A glutamine interrupted the largely hydrophobic helical face that formed the binding site on the target, a YbaB/EbfC family DNA-binding protein from Gordonia. An 87-residue minibinder lay against this face, using its first and third helices. All structures and outcomes here were computed by predicting and comparing interfaces, and none was measured.

Target: MSVMDEVQRTAERQLDMLEDVQRKLGTLTVQETGDDGRVTVDVDVSGAMIGLRLSAGAGNGRPAALADAIVRTAVRAATRVFTERAEIMSEFVAQFTELTGESLEPDSESVRPTFREPETEGES

Starting binder: MSKEEIEAELIEGLLKMNAIIIKEAFNGEKSAKKLEELIEMFDEIEEFVSNPKIVRILRRRLDALIDFLAFLIEAEEEEEEEEEEEE

Co-folded model of the target and the binder:
Amino acid sequence: MSVMDEVQRTAERQLDMLEDVQRKLGTLTVQETGDDGRVTVDVDVSGAMIGLRLSAGAGNGRPAALADAIVRTAVRAATRVFTERAEIMSEFVAQFTELTGESLEPDSESVRPTFREPETEGES
Amino acid sequence: MSKEEIEAELIEGLLKMNAIIIKEAFNGEKSAKKLEELIEMFDEIEEFVSNPKIVRILRRRLDALIDFLAFLIEAEEEEEEEEEEEE
């Protein structure tokens, strides 16, 4: 296998990874339920509520209780989607960096950015 | 060094720049300047590299990289808004 063939395969793998992560993030939604399943909330990758469904008896006929159940359910959904997107992004960054050969440099210099810190004390 | 080896080294440098830009954007660092440098680097490599299949792959990769960076910037702005509220 030639050097050019290897580089082309790496480029193709990077493209596939970029397309895959965009697909995963673009379709990421979280559904949560509350009020014993009578409240269902869907949120998108930004944490925005994109769906709300209520079944009979939601909030037990109390508007304030229903509003509270909706908010609590939406907060749980947003927390989950932020956690899941962070996991997707973190894993992608690690894999993408490793694929391009950046992983070979940590062993030779351990931590590149921290090896040569800018001097903030030299502002005199 | 052959032309093919020179082309491979240039493309490898482009691929490494992509990884650096993504890592910096994920860590909340500014990447707009490096993205401009990447685009200029791609334009230079595209003129030098003769294999059109490889150029097409690199161009598609650049487009996908830009789309991903736009997403990271949006997520980063959401985190900054939350930090400002803690004051």

## Variant 1

I54L+I57T+I66V altered helix 3, where Ile54 rested on target Met4 and Gln8, Ile57 met target Gln8, Ala11 and Glu12, and Ile66 had no lasting contact. The calculation disfavored the variant against the starting design. No reliable binding mode emerged, so no contacts could explain the loss.

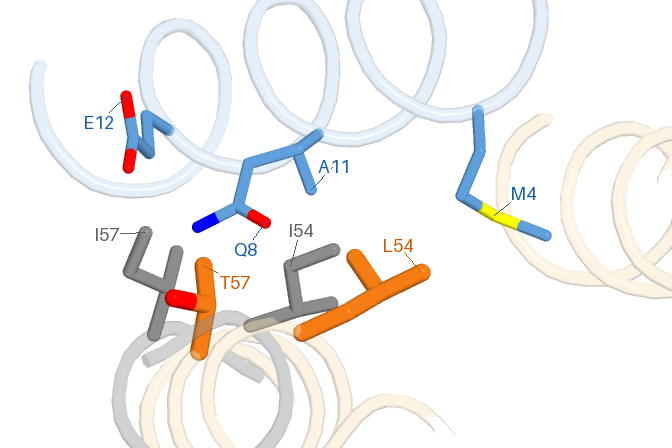
I54L and I57T are shown near target Met4, Gln8 and Glu12, with old side chains gray, new ones orange and target residues blue. The close-ups each come from a single predicted structure, whose polar contacts are dashed; only those that persist from model to model count as bonds in the text.

## Variant 2

In A19K+I20V+A64P, Ala19 had lain against target Phe96 and Thr100, Ile20 had grazed target Glu102, and Ala64 had met target Leu18. This set was disfavored, and its placement was uncertain. Proline may have distorted helix 3, or lysine may have crowded the interface.

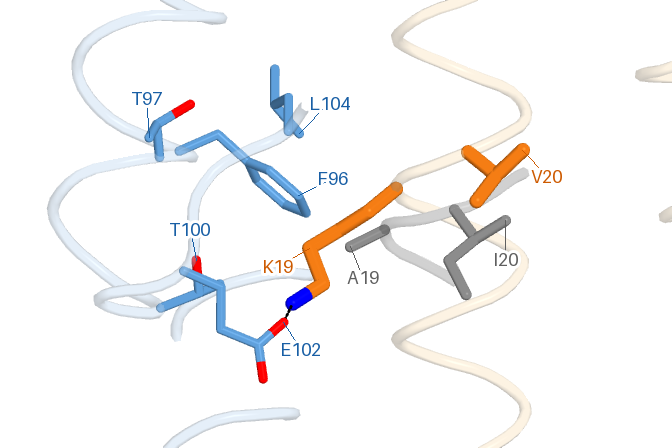
A19K and I20V appear beside target Phe96, Thr100 and Glu102.

## Variant 3

K23R+K53I+L65R changed glancing contacts: Lys23 with target Val93 and Thr97, Lys53 with target Gln8 and Glu12, and Leu65 with target Leu18. The variant was disfavored and could not be placed reliably. A charge beside the target's leucine was one plausible cost.

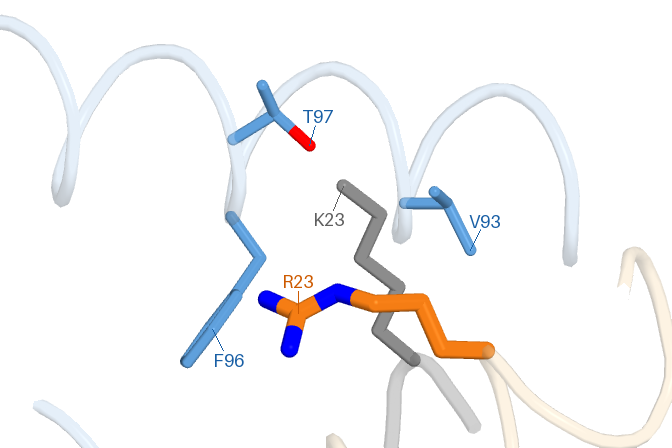
K23R is drawn with target Val93, Phe96 and Thr97.

## Variant 4

Before E7F+K16N+L72Q, Glu7 touched target Met4, Lys16 skimmed target Thr100 and Glu102, and Leu72 leaned on target Met89. The calculation disfavored the replacements and left the complex unresolved. Polar glutamine may have suited the methionine less than leucine did.

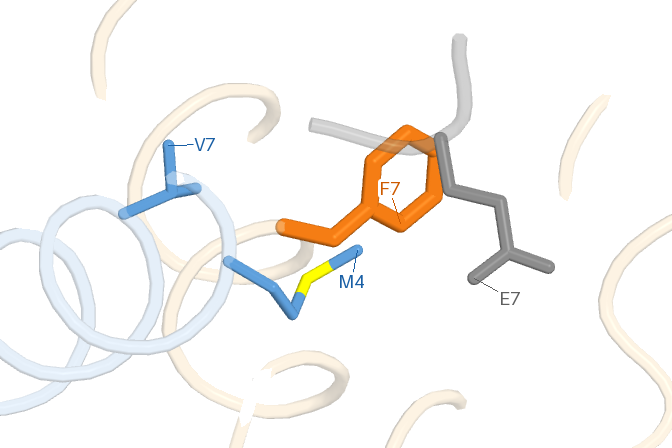
E7F is overlaid on the earlier pose near target Met4 and Val7.

## Variant 5

A19H+F26E+I54E replaced Ala19, beside target Phe96; the loop residue Phe26, on target Met89, Ser90 and Val93; and Ile54, on target Met4 and Gln8. It was disfavored, with no dependable geometry. Burying glutamates where hydrophobic side chains had sat was probably costly.

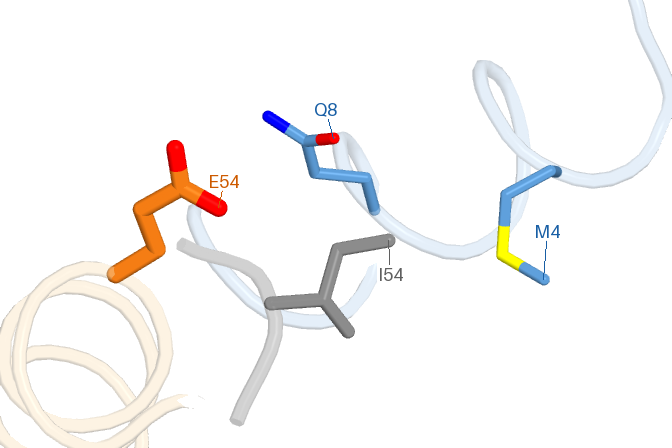
I54E is superimposed on the earlier pose beside target Met4 and Gln8.

## Variant 6

E7M+L15M+F68Y involved Glu7, on target Met4, and binder Leu15, on target Thr10, Ala11 and the central glutamine, Gln14. Phe68 had nestled among target Leu18, Val21, Gln22, Leu25 and Phe92. The calculation disfavored the set and found no clear arrangement. Tyrosine's hydroxyl possibly fitted this mostly nonpolar patch poorly.

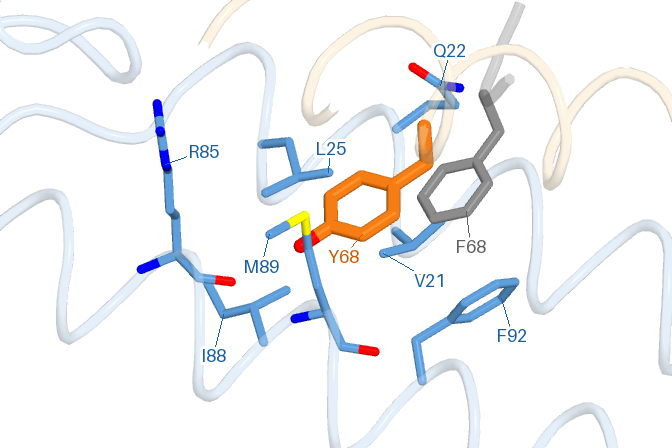
F68Y is laid onto the earlier pose among target Val21, Leu25 and Phe92.

## Variant 7

In E7F+A8V+F71I, Glu7 had met target Met4, Ala8 target Val3, and Phe71 target Leu25 and Met89. The result was disfavored, its docking uncertain. Added bulk early in helix 1 was one possible cause.

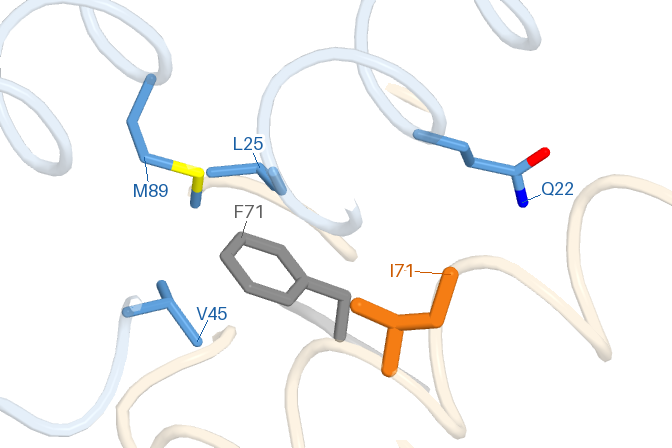
F71I is shown with target Leu25, Val45 and Met89.

## Variant 8

L65I+F68N+F71R changed Leu65, which brushed target Leu18, and the rings of Phe68 and Phe71, which shared target Leu25. The calculation disfavored it, offering no trustworthy pose. Trading both rings for polar groups likely left hydrophobic target surface poorly covered.

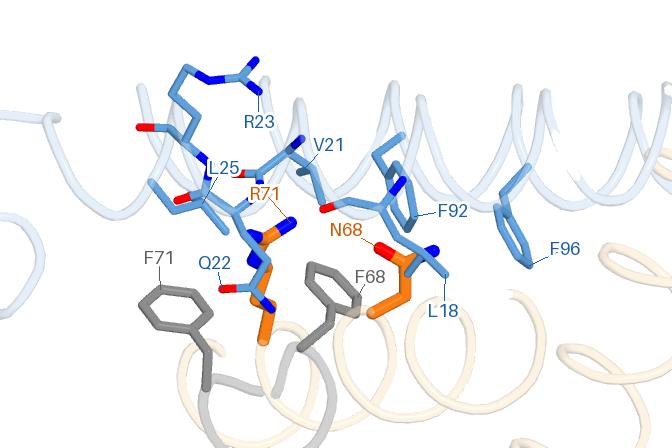
F68N and F71R are overlaid on the earlier pose near target Leu18, Leu25 and Phe92.

## Variant 9

K16R+I22L+R60Y replaced Lys16, near target Thr100; Ile22, against target Phe92 and Phe96; and Arg60, which lay on target Leu15 and formed a salt bridge with target Glu19. The combination was disfavored and lacked a settled position. Tyrosine could not supply that charge pair, which may have contributed.

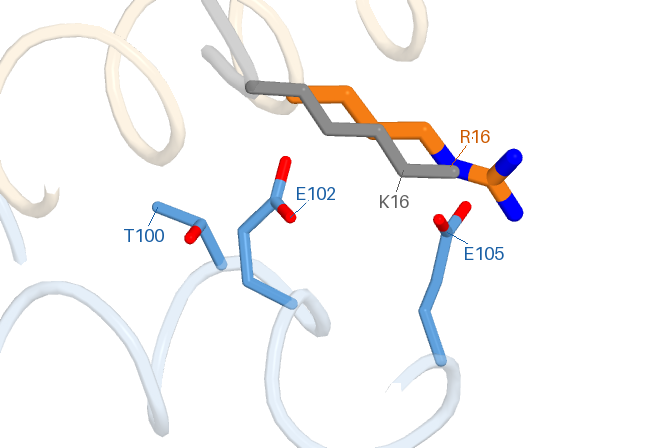
K16R is superimposed on the earlier pose by target Thr100, Glu102 and Glu105.

## Variant 10

Before E4N+K16R+A64T, Glu4 touched target Met4, Lys16 grazed target Thr100 and Glu102, and Ala64 faced target Leu18. The calculation disfavored this variant, leaving the starting design as the running best. No reliable complex resulted, perhaps because branched threonine needed more room than alanine.

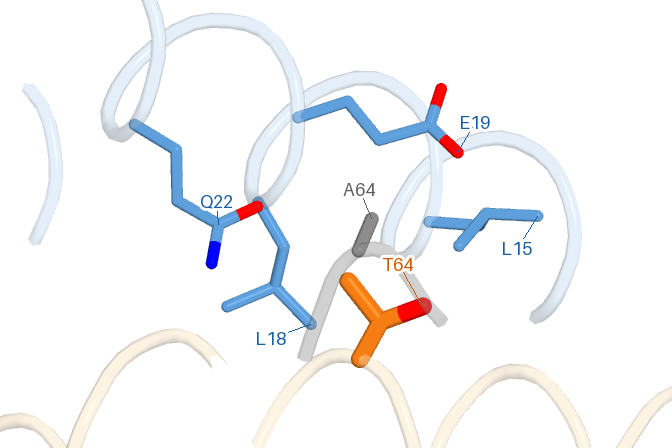
A64T appears with target Leu15, Leu18, Glu19 and Gln22.

## Variant 11

A19G+R61L+I66V changed Ala19, on target Phe96 and Thr100, and the noncontacting Ile66. Arg61 had lain along target Ala11, Gln14 and Leu15, hydrogen-bonding to the glutamine. The variant was strongly favored by the calculation and became the running best.

Leu61 kept the same neighbors, while binder Asn18 now hydrogen-bonded to target Gln14. Gly19 only skimmed the target, Val66 made no lasting contact, and Glu7 left target Met4. Leucine plausibly preserved the packing without burying a charge, and glycine may have allowed a closer approach, but neither was tested alone.

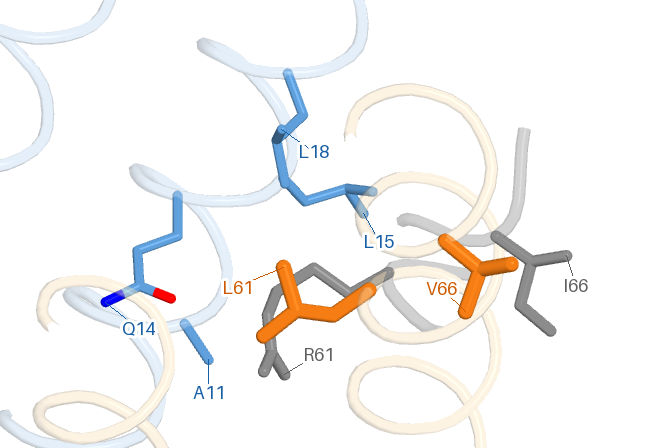
R61L and I66V are shown with target Ala11, Gln14, Leu15 and Leu18.

## Variant 12

I11D+F26M+I45A replaced Ile11, on target Met4 and Val7; Phe26, on target Met89, Ser90 and Val93; and Ile45, off the interface in helix 2. Against the new running best it was strongly disfavored, with no credible pose. Aspartate facing nonpolar residues was a likely liability, as was losing the ring.

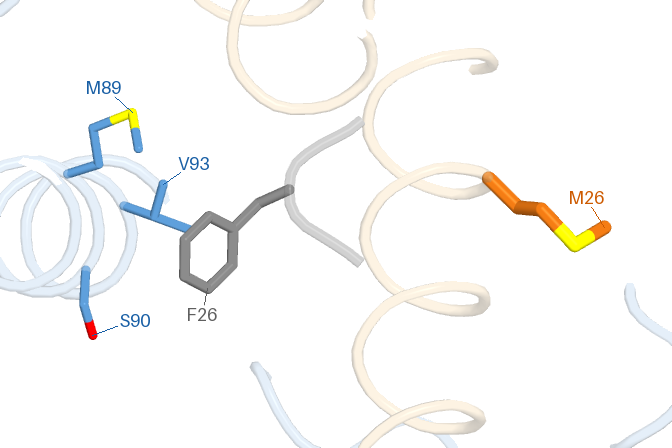
F26M is laid onto the earlier pose beside target Met89, Ser90 and Val93.

## Variant 13

In I54V+I57R+E79Q, both isoleucines had flanked target Gln8, and Glu79 had brushed target Arg85. The calculation was essentially indifferent, so the replacements were dropped. Arg57 hydrogen-bonded to target Gln8 and paired with target Glu12, but Val54 lost target Met4, and Ala64 lost a backbone hydrogen bond to target Gln22. Gains and losses may have cancelled.

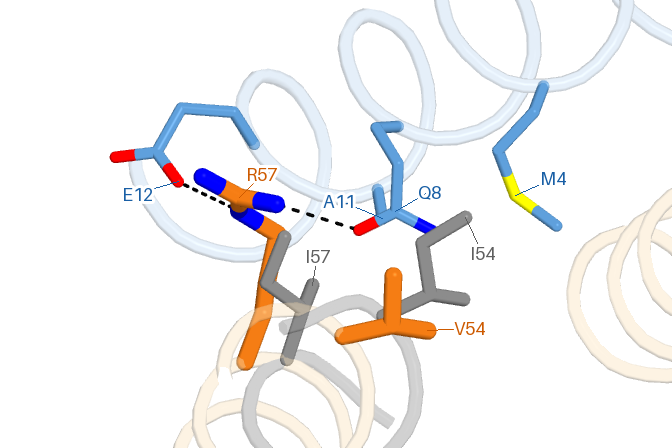
I54V and I57R appear near target Met4, Gln8 and Glu12.

## Variant 14

I20N+K53R+F71P changed Ile20, now without a steady partner; Lys53, grazing target Gln8 and Glu12; and Phe71, on target Leu25, Val45 and Met89. The outcome was about even, and the running best stood. Pro71 gave up the ring's contacts, while binder Glu12 gained target Leu104. The ring was apparently dispensable in this setting.

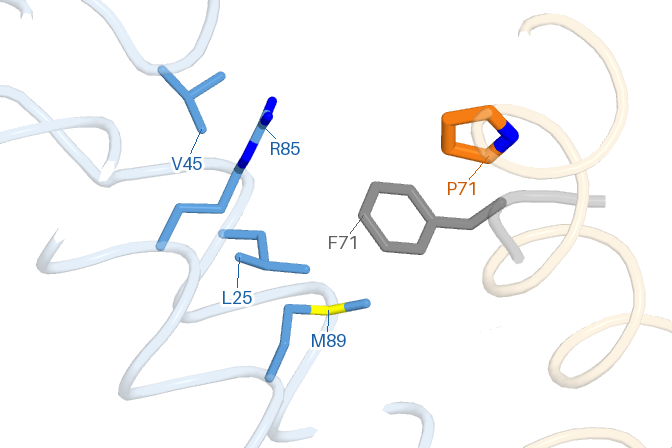
F71P is drawn with target Leu25, Val45 and Met89.

## Variant 15

L15H+I20K+F68M replaced the uncommitted Ile20 and binder Leu15, which packed around target Gln14 and shared a backbone hydrogen bond with it. Phe68 had covered target Leu18, Val21 and Phe92. The calculation strongly disfavored the variant and could not position it reliably, probably because central hydrophobic packing suffered.

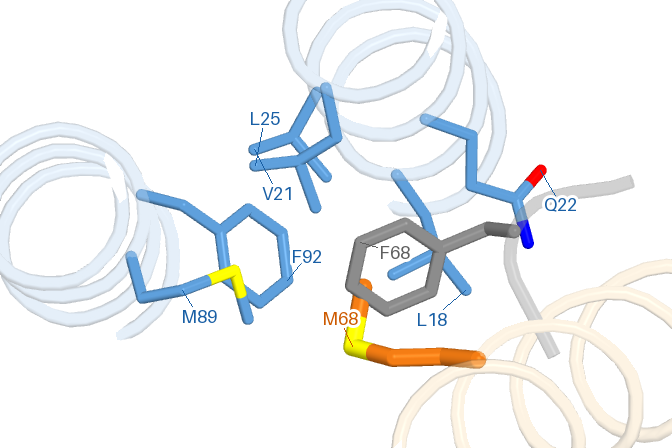
F68M is shown among target Leu18, Val21 and Phe92.

## Variant 16

L15A+F68Y+E79G again changed binder Leu15, by target Gln14, and Phe68, by target Phe92, along with Glu79, near target Arg85. It too was strongly disfavored and gave no clear complex. The repeat suggested that the leucine, the phenylalanine or both mattered, without separating them.

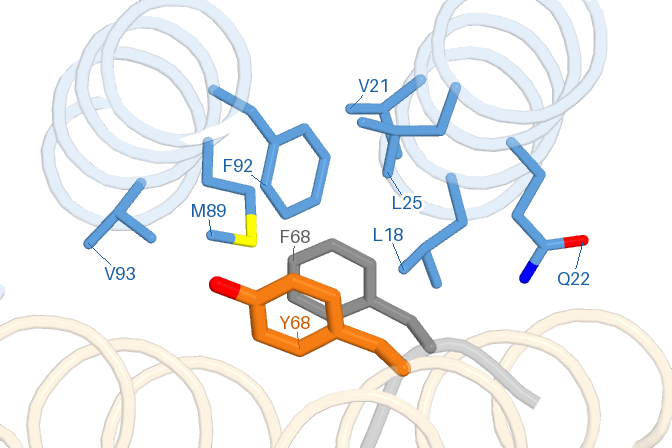
F68Y is overlaid on the earlier pose near target Leu18, Val21 and Phe92.

## Variant 17

Before K16I+I20H+E82K, Lys16 lightly touched target Thr100, Ile20 had no partner, and Glu82 skimmed target Phe82. Neither favored nor disfavored, the set was not kept. Ile16 reached target Leu104 and Lys82 settled on target Phe82, but these peripheral contacts seemed to add little.

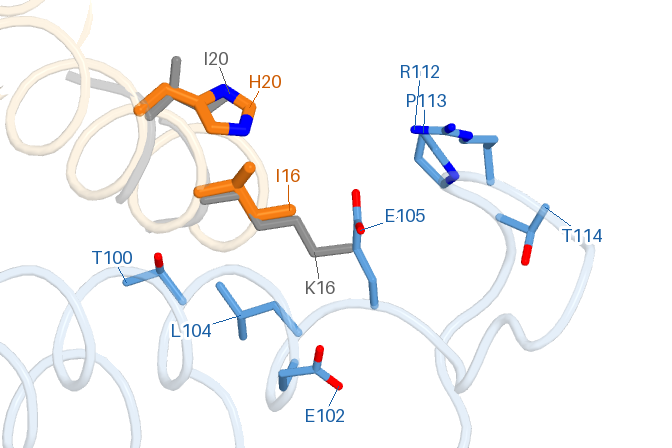
K16I and I20H appear near target Thr100, Glu102 and Leu104.

## Variant 18

M41W+I57T+E82F changed Met41, which lacked steady contact in helix 2; Ile57, on target Gln8, Ala11 and Glu12; and Glu82, at the edge of target Phe82. The calculation favored it, making it the running best.

The pose shifted. Trp41 met target Pro113, Thr57 hydrogen-bonded to target Gln8, and binder Phe82 lay on target Val75, Ala78 and Phe82. Binder Lys53, Glu79 and Glu86 also gained contacts, while Ala8 left target Met4. The new rings plausibly widened the hydrophobic interface, although no replacement was isolated, and I57T had also appeared in a disfavored set.

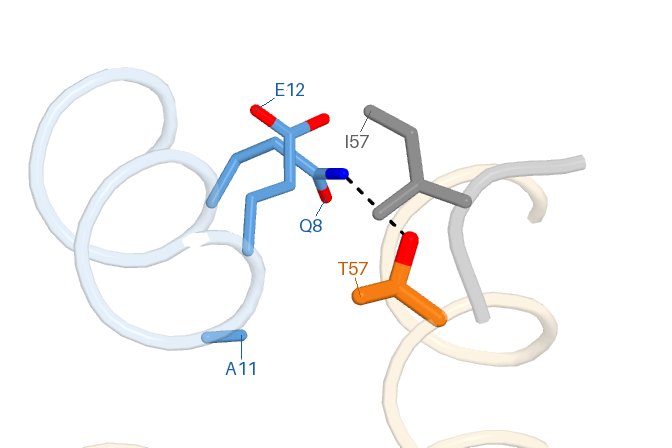
I57T is shown beside target Gln8, Ala11 and Glu12.

## The design and its lessons

The overall best carried A19G+M41W+I57T+R61L+I66V+E82F. It was strongly favored over the start, with a confidently predicted interface.

Final binder: MSKEEIEAELIEGLLKMNGIIIKEAFNGEKSAKKLEELIEWFDEIEEFVSNPKIVRTLRRLLDALVDFLAFLIEAEEEEEEFEEEEE

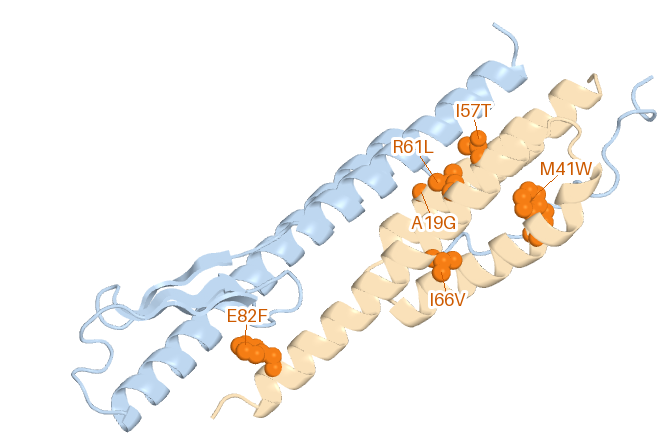
The final complex shows the target in pale blue, the binder in pale orange and the changed side chains as orange spheres.

The predictions favored a hydrophobic binder face: Ile11 on target Met4 and Val7, Leu15 and Leu61 around target Ala11 and Gln14, Phe26 on target Met89 and Val93, and Phe68 on target Leu18, Val21 and Phe92. The preferred design also had small residues at 19 and 64 and aromatic rings at 41 and 82. Its polar groups had specific partners, pairing Asn18 with target Gln14, Thr57 with target Gln8, Arg60 with target Glu19, and Glu78 and Glu79 with target Arg85.

Because replacements always came in groups, each positional preference remained an inference. Binder positions 20, 57 and 71 appeared tolerant. The predictions went against sets that put acids at 11, 26 or 54, enlarged Ala19 or Ala64, or replaced the binder's Leu15 or Phe68.